# Minibinder variants against the Hydra STK SH2 domain

The target is the SH2 domain of tyrosine-protein kinase STK from Hydra vulgaris.

Target sequence: WYFGDVKRAEAEKRLMVRGLPSGTFLIRKAETAVGNFSLSVRDGDSVKHYRVRKLDTGGYFITTRAPFNSLYELVQHYTKDADGLVCALTLPC

Starting binder sequence: SLRREALRMLREAVEEVVRRLQANPEAEPQVEIEFSRRLARYVMRRFKRRFPEEVRKYYLALLPQPVGRDVYRVNVLPERPDKDFEHEPSNQ

Predicted structure:
């Protein structure tokens, strides 16, 4: 699910491929903020993008209520529970 | 008291984040404080009431992380809206 330098438009194109369920997702580098990431998630006929921020001292979060030690742990959490996202993560792109 | 000192430390961290944002509005400052679990909870509960203008104007938030048996790392940082990204819905 990690797509590195894939840009927002390409992420949307990949996630909108016919037959992919809601919750299909990928993580990519943020275009404008060094050291940060984006989580792109399919929700029906649209793609939603969440900013994943990195703490200087280690850790990642979309919301300050729920920090994680790694992107993998972030993905695991949101696969179990949408927890404020538009839907839970289901299928890595 | 320990609670008064915790609020003083929090105020200093808030002022530092604000100074960095005033100097550079595009900055992403993070200022870290360590507290016991009890003091971390205390400052978390009081943050928005004690710094209402800073929270409103600079979108300040606290991010607590447990880093020891009775040690929490609390970061003060801006959590500003970004038009290009979704935000958690406010549940009330």
């Amino acid at each position: 699910w990690y797509f590195g330098d894939v840009k927002r438009a390409e992420a949307e194109k990949r996630l909108m491929v016919r037959g992919l369920p809601s919750g299909t997702f990928l993580i990519r580098k943020a275009e404008t903020a060094v050291g940060n990431f984006s989580l792109s998630v399919r929700d029906g006929d649209s793609v939603k993008h969440y900013r994943v921020r990195k703490l200087d001292t280690g850790g990642y979060f979309i919301t300050t209520r729920a920090p994680f030690n790694s992107l993998y742990e972030l993905v695991q959490h949101y696969t179990k529970d949408a927890d404020g996202l538009v839907c839970a993560l289901t299928l890595p792109c | 008291s320990l609670r008064r000192e915790a609020l003083r430390m929090l105020r200093e961290a808030v002022e530092e984040v604000v100074r960095r944002l005033q100097a550079n509005p595009e900055a992403e400052p993070q200022v870290e404080i360590e507290f016991s679990r009890r003091l971390a909870r205390y400052v978390m509960r009081r943050f928005k009431r004690r710094f209402p203008e800073e929270v409103r104007k600079y979108y300040l938030a606290l991010l607590p992380q447990p880093v020891g048996r009775d040690v929490y790392r609390v970061n003060v940082l801006p959590e500003r809206p970004d038009k290009d990204f979704e935000h958690e819905p406010s549940n009330q």

All structures and effects on binding are computed, and none has been tested by experiment.

1. S36D/F85G/E86K/E88I alters the starting binder, the first reference. S36 has no stable contact; F85 lies against target H49, Y50 and R51; E86 pairs backbones with target H49; and E88 engages target T63, R65 and G84. The set is expected to reduce affinity sharply. No reliable pose emerges; losing the aromatic ring may contribute, but the replacements cannot be judged separately.

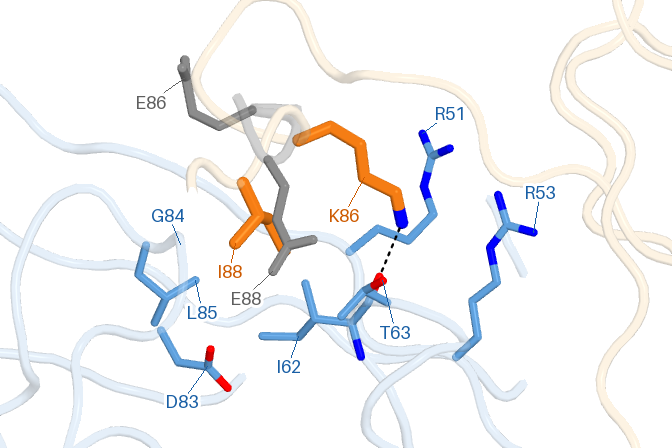
E88I and E86K with target R51, R53, T63 and G84, showing old side chains in gray, new ones in orange and target residues in blue. Throughout, dashed lines are the polar contacts of just the one model drawn; a bond that most other predictions lack is treated as absent in the text.

2. Q30K/F85W enlarges that ring and replaces Q30, which hydrogen-bonds to the backbone of target K54 and D56. The pair is predicted to be very harmful. The binder's placement becomes uncertain, perhaps because lysine cannot mimic the amide or tryptophan is too bulky.

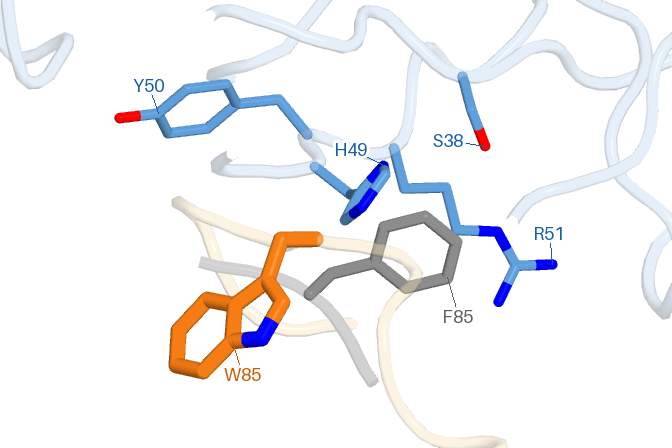
F85W beside target S38, H49, Y50 and R51.

3. In E32N/L62K/E79Q/D84E, the original E32 and L62 graze target T57 and T64, respectively, E79 hydrogen-bonds to the target's T64 backbone, and D84's backbone bonds to target R8. These replacements are expected to hurt badly. Without a dependable model, the cause stays open.

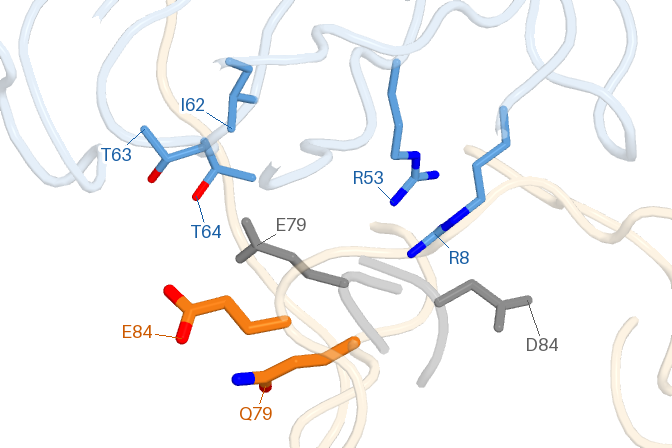
E79Q and D84E, overlaid on the reference pose, near target R8, R53 and T64.

4. E28D shortens a binder loop residue that forms salt bridges with target R51 and R53. It is expected to reduce affinity greatly. No convincing complex results. Since the charge is unchanged, glutamate's longer reach probably matters.

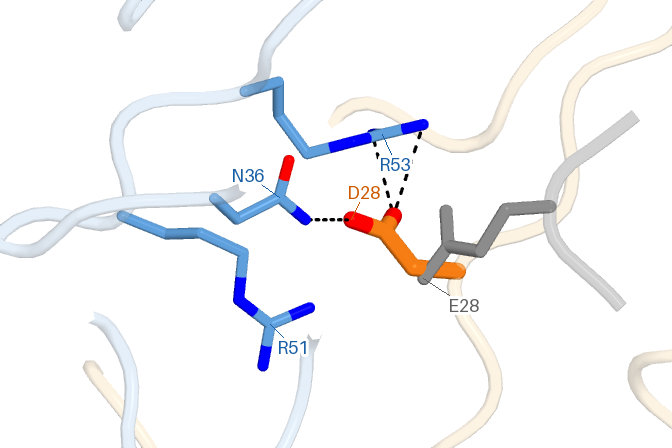
E28D with target N36, R51 and R53.

5. E32K reverses a charge on the binder's first strand, where E32 only brushes target T57. The reversal is predicted to be very harmful. The pose is unreliable, and so marginal a contact does not explain why.

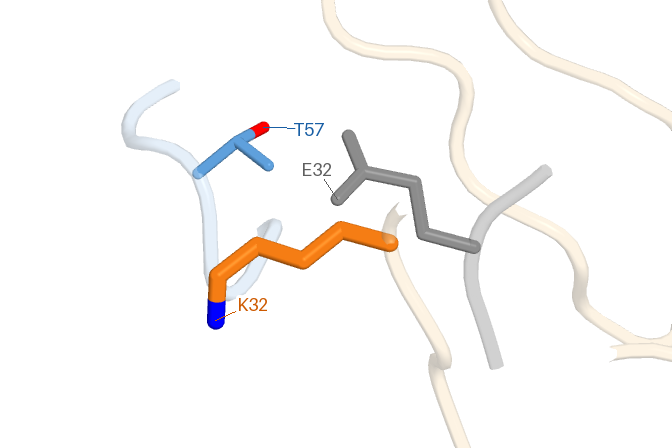
E32K beside target T57.

6. A61L/L62Y/L77G/F85I changes A61 and L62, which skim target T64; L77, which rests on target F61; and the ring against target Y50. Together they are expected to hurt severely. The binder cannot be placed with confidence, possibly through lost hydrophobic packing at its positions 77 and 85.

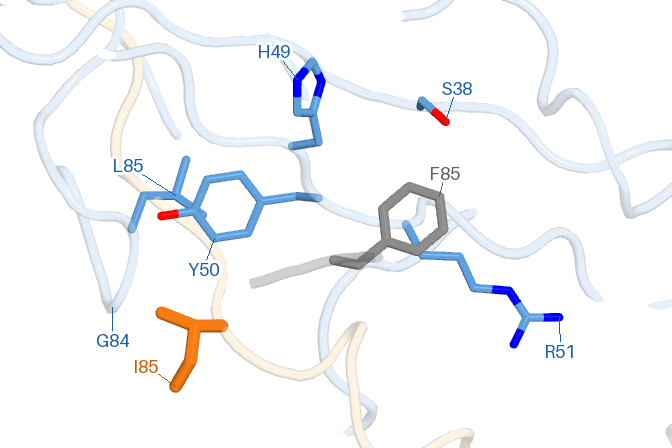
F85I, overlaid on the reference pose, near target H49, Y50 and R51.

7. L63V/S90Y trims second-strand L63, seated against target L55, F61, T64 and P67, and enlarges S90, which has no lasting contact. The pair is expected to enhance affinity and becomes the reference. V63 keeps the same partners, while Y90 reaches target G84. Binder Q65, N75 and R80 gain contacts with target T57, L55 and R51, respectively, as E28, R73 and E79 lose some polar bonds. The binder may settle more snugly, though neither replacement can take sole credit.

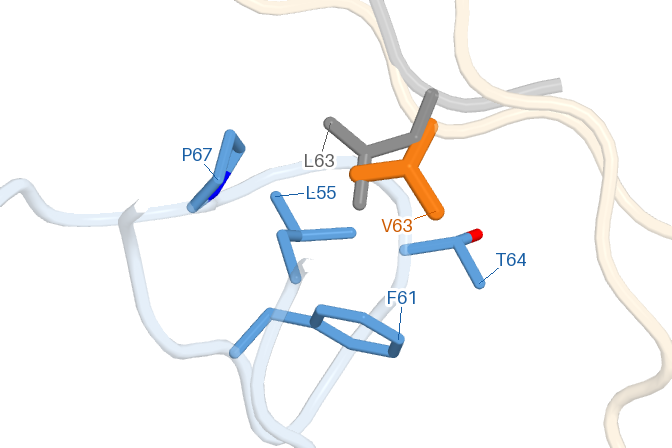
L63V among target L55, F61, T64 and P67.

8. R73H replaces a third-strand arginine that leans on target T57. Histidine is predicted to be highly harmful. Modeling gives no trustworthy pose; the short ring may lack arginine's reach, or the charge may matter.

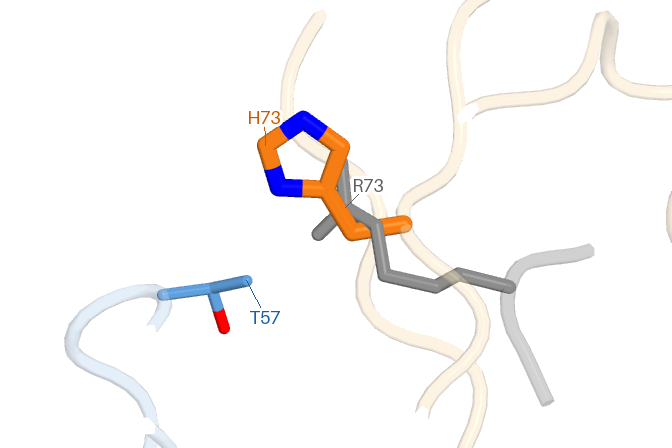
R73H next to target T57.

9. Q30N/H87E shortens the glutamine bonded to target K54 and D56 and replaces H87, which scarcely meets target Y50. This is expected to reduce affinity steeply. The complex is uncertain. Asparagine may fall short of the target backbone, although the added acid could also be responsible.

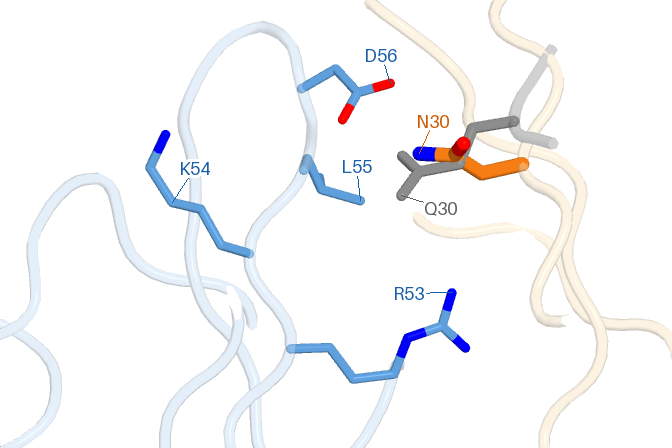
Q30N near target R53, K54, L55 and D56.

10. E86K alone changes the loop residue that lies along target K48 and Y50 and pairs backbones with H49. It is expected to hurt. K86 instead contacts target G84 and bonds to its backbone, suggesting that the loop has shifted, perhaps repelled by target K48.

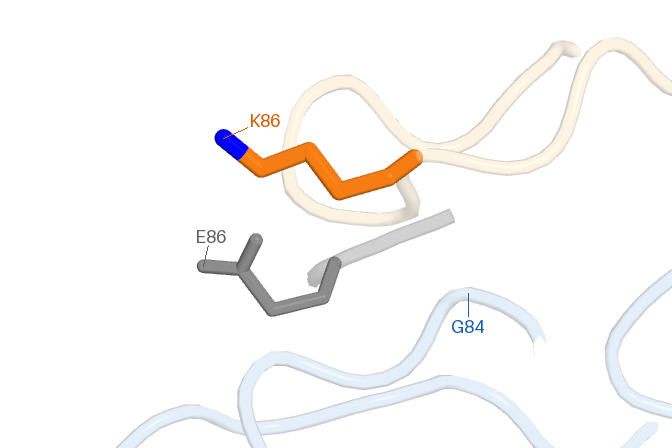
E86K near target G84, with the old binder overlaid on the new pose.

11. Q30G/N75D/F85W/Y90R replaces Q30 and N75, both touching target L55, along with the rings against target Y50 and G84. The combination is predicted to be very harmful. No credible pose remains to separate the causes, though glycine necessarily removes Q30's side-chain hydrogen bonds.

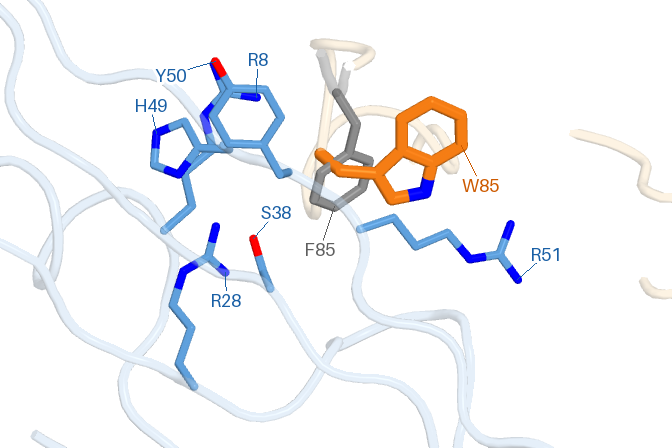
F85W with target R8, R28, H49, Y50 and R51.

12. V63L/F85G restores leucine where V63 meets the patch around target F61, and removes the ring against target H49, Y50 and R51. The pair is expected to reduce affinity greatly. L63 keeps the same partners, but G85 merely grazes target R8. Binder Q65 and R80 lose hydrogen bonds, while E79 gains bonds to target T64. The missing ring is the likelier cause, though it is not isolated.

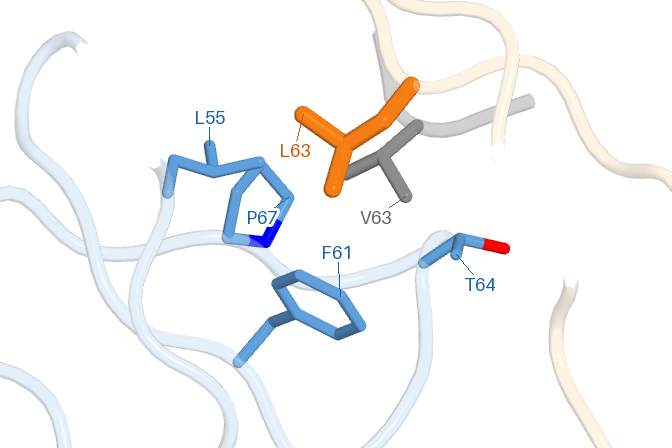
V63L among target L55, F61, T64 and P67.

13. Q30Y/Q65L exchanges the amide bonded to target K54 and D56, plus second-strand Q65, which touches target L55 and P67 and hydrogen-bonds to T57 and G58. The exchange is expected to hurt substantially. The binder finds no clear placement, plausibly because these more hydrophobic residues cannot reproduce the amides' bonding.

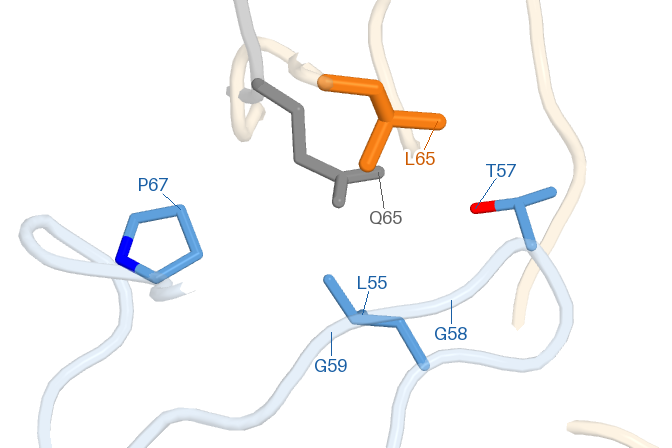
Q65L, overlaid on the reference pose, near target L55, T57, G58 and P67.

14. E88P replaces a loop glutamate that touches and hydrogen-bonds to target T63. Proline is predicted to be helpful and joins the reference. P88 nestles against target Y50, I62, T63 and G84, and binder A61 now meets target T64. The compact ring probably fills this hollow while stiffening the loop.

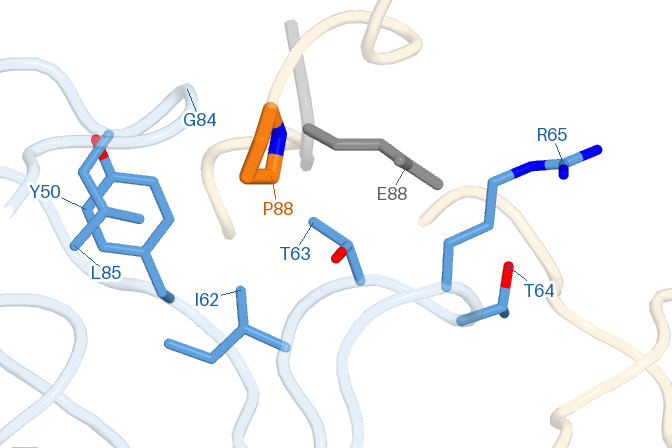
E88P among target Y50, I62, T63 and G84.

15. E79N/R80K/E86Y/P89I alters the same loop. In the reference, E79 forms a salt bridge with target R53 and touches T64, R80 has no persistent contact, E86 lies along target K48 and Y50, and P89 rests on target G84. The set is expected to enhance affinity and becomes the reference. N79 hydrogen-bonds to target R51 and R53, K80's backbone bonds to target R51, Y86 keeps its predecessor's contacts, and I89 pairs backbones with target G84. Binder N75 gains a bond to target T57, while A61 and P88 lose target T64 and T63, respectively. Better hydrogen bonding may explain the gain, since isoleucine offers a backbone NH that proline lacks, but individual contributions are unknown.

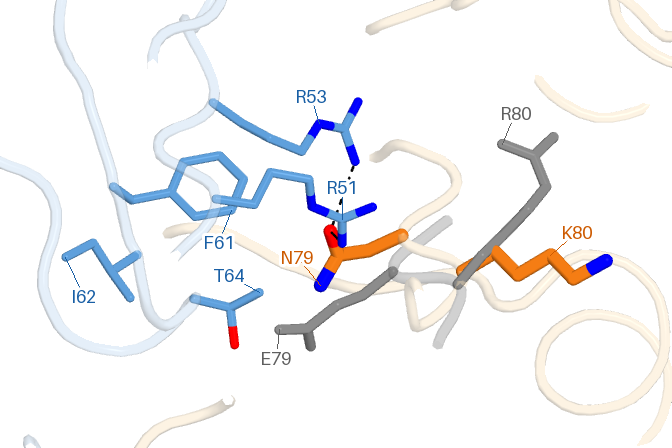
E79N and R80K near target R51, R53 and T64.

16. P78E replaces a third-strand proline whose backbone hydrogen-bonds to target R53. Glutamate is predicted to be very harmful. No dependable pose results; proline may hold the backbone in the shape this bond requires.

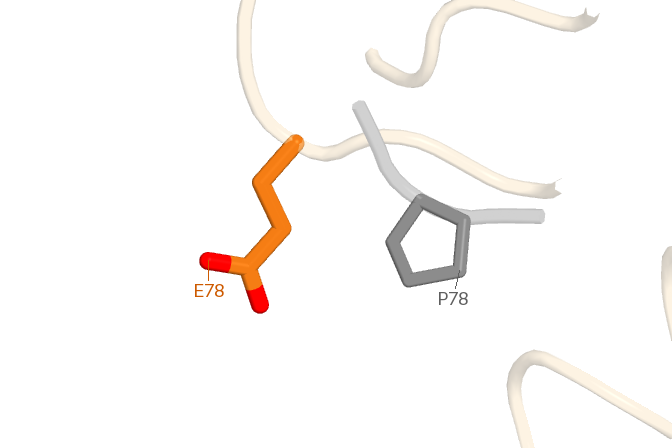
P78E overlaid on the reference pose, with no target residue close enough to draw.

The best design, from trial 15, carries L63V/E79N/R80K/E86Y/E88P/P89I/S90Y. Its interface is modeled with confidence, and these replacements are expected to enhance affinity greatly over the start.

Final sequence: SLRREALRMLREAVEEVVRRLQANPEAEPQVEIEFSRRLARYVMRRFKRRFPEEVRKYYLALVPQPVGRDVYRVNVLPNKPDKDFYHPIYNQ

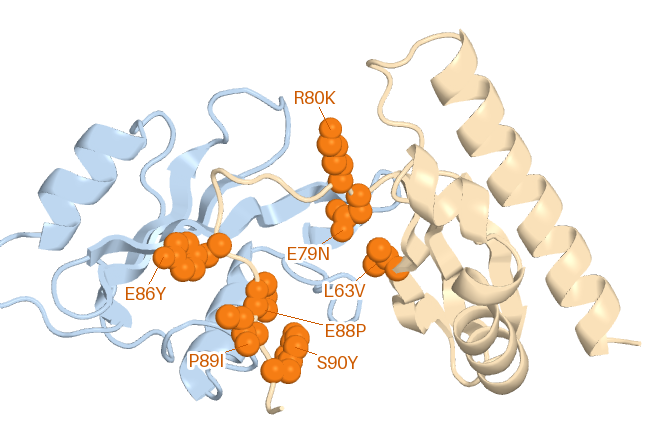
The final complex, with the target pale blue, the binder pale orange and side chains that differ from the start as orange spheres.

The predictions favor a binder whose strands cover target L55, F61, T64 and P67 with hydrophobic V63 and L77, flanked by the amides Q30, Q65 and N75 bonding to the target stretch from K54 to G58. Facing target R51 and R53, they favor a long acid at binder position 28 and accommodate an amide at 79. Along the binder's terminal loop, the preferred arrangement has aromatic F85 and Y86 around target Y50, compact P88 beside target I62, Y90 against target D83 and G84, and backbone hydrogen bonds to target R8, H49, R51 and G84.

Single replacements argue against aspartate at binder position 28, lysine at 32 or 86, histidine at 73 and glutamate at 78. The predictions also favor keeping Q30 and F85, although that evidence comes only from combined replacements.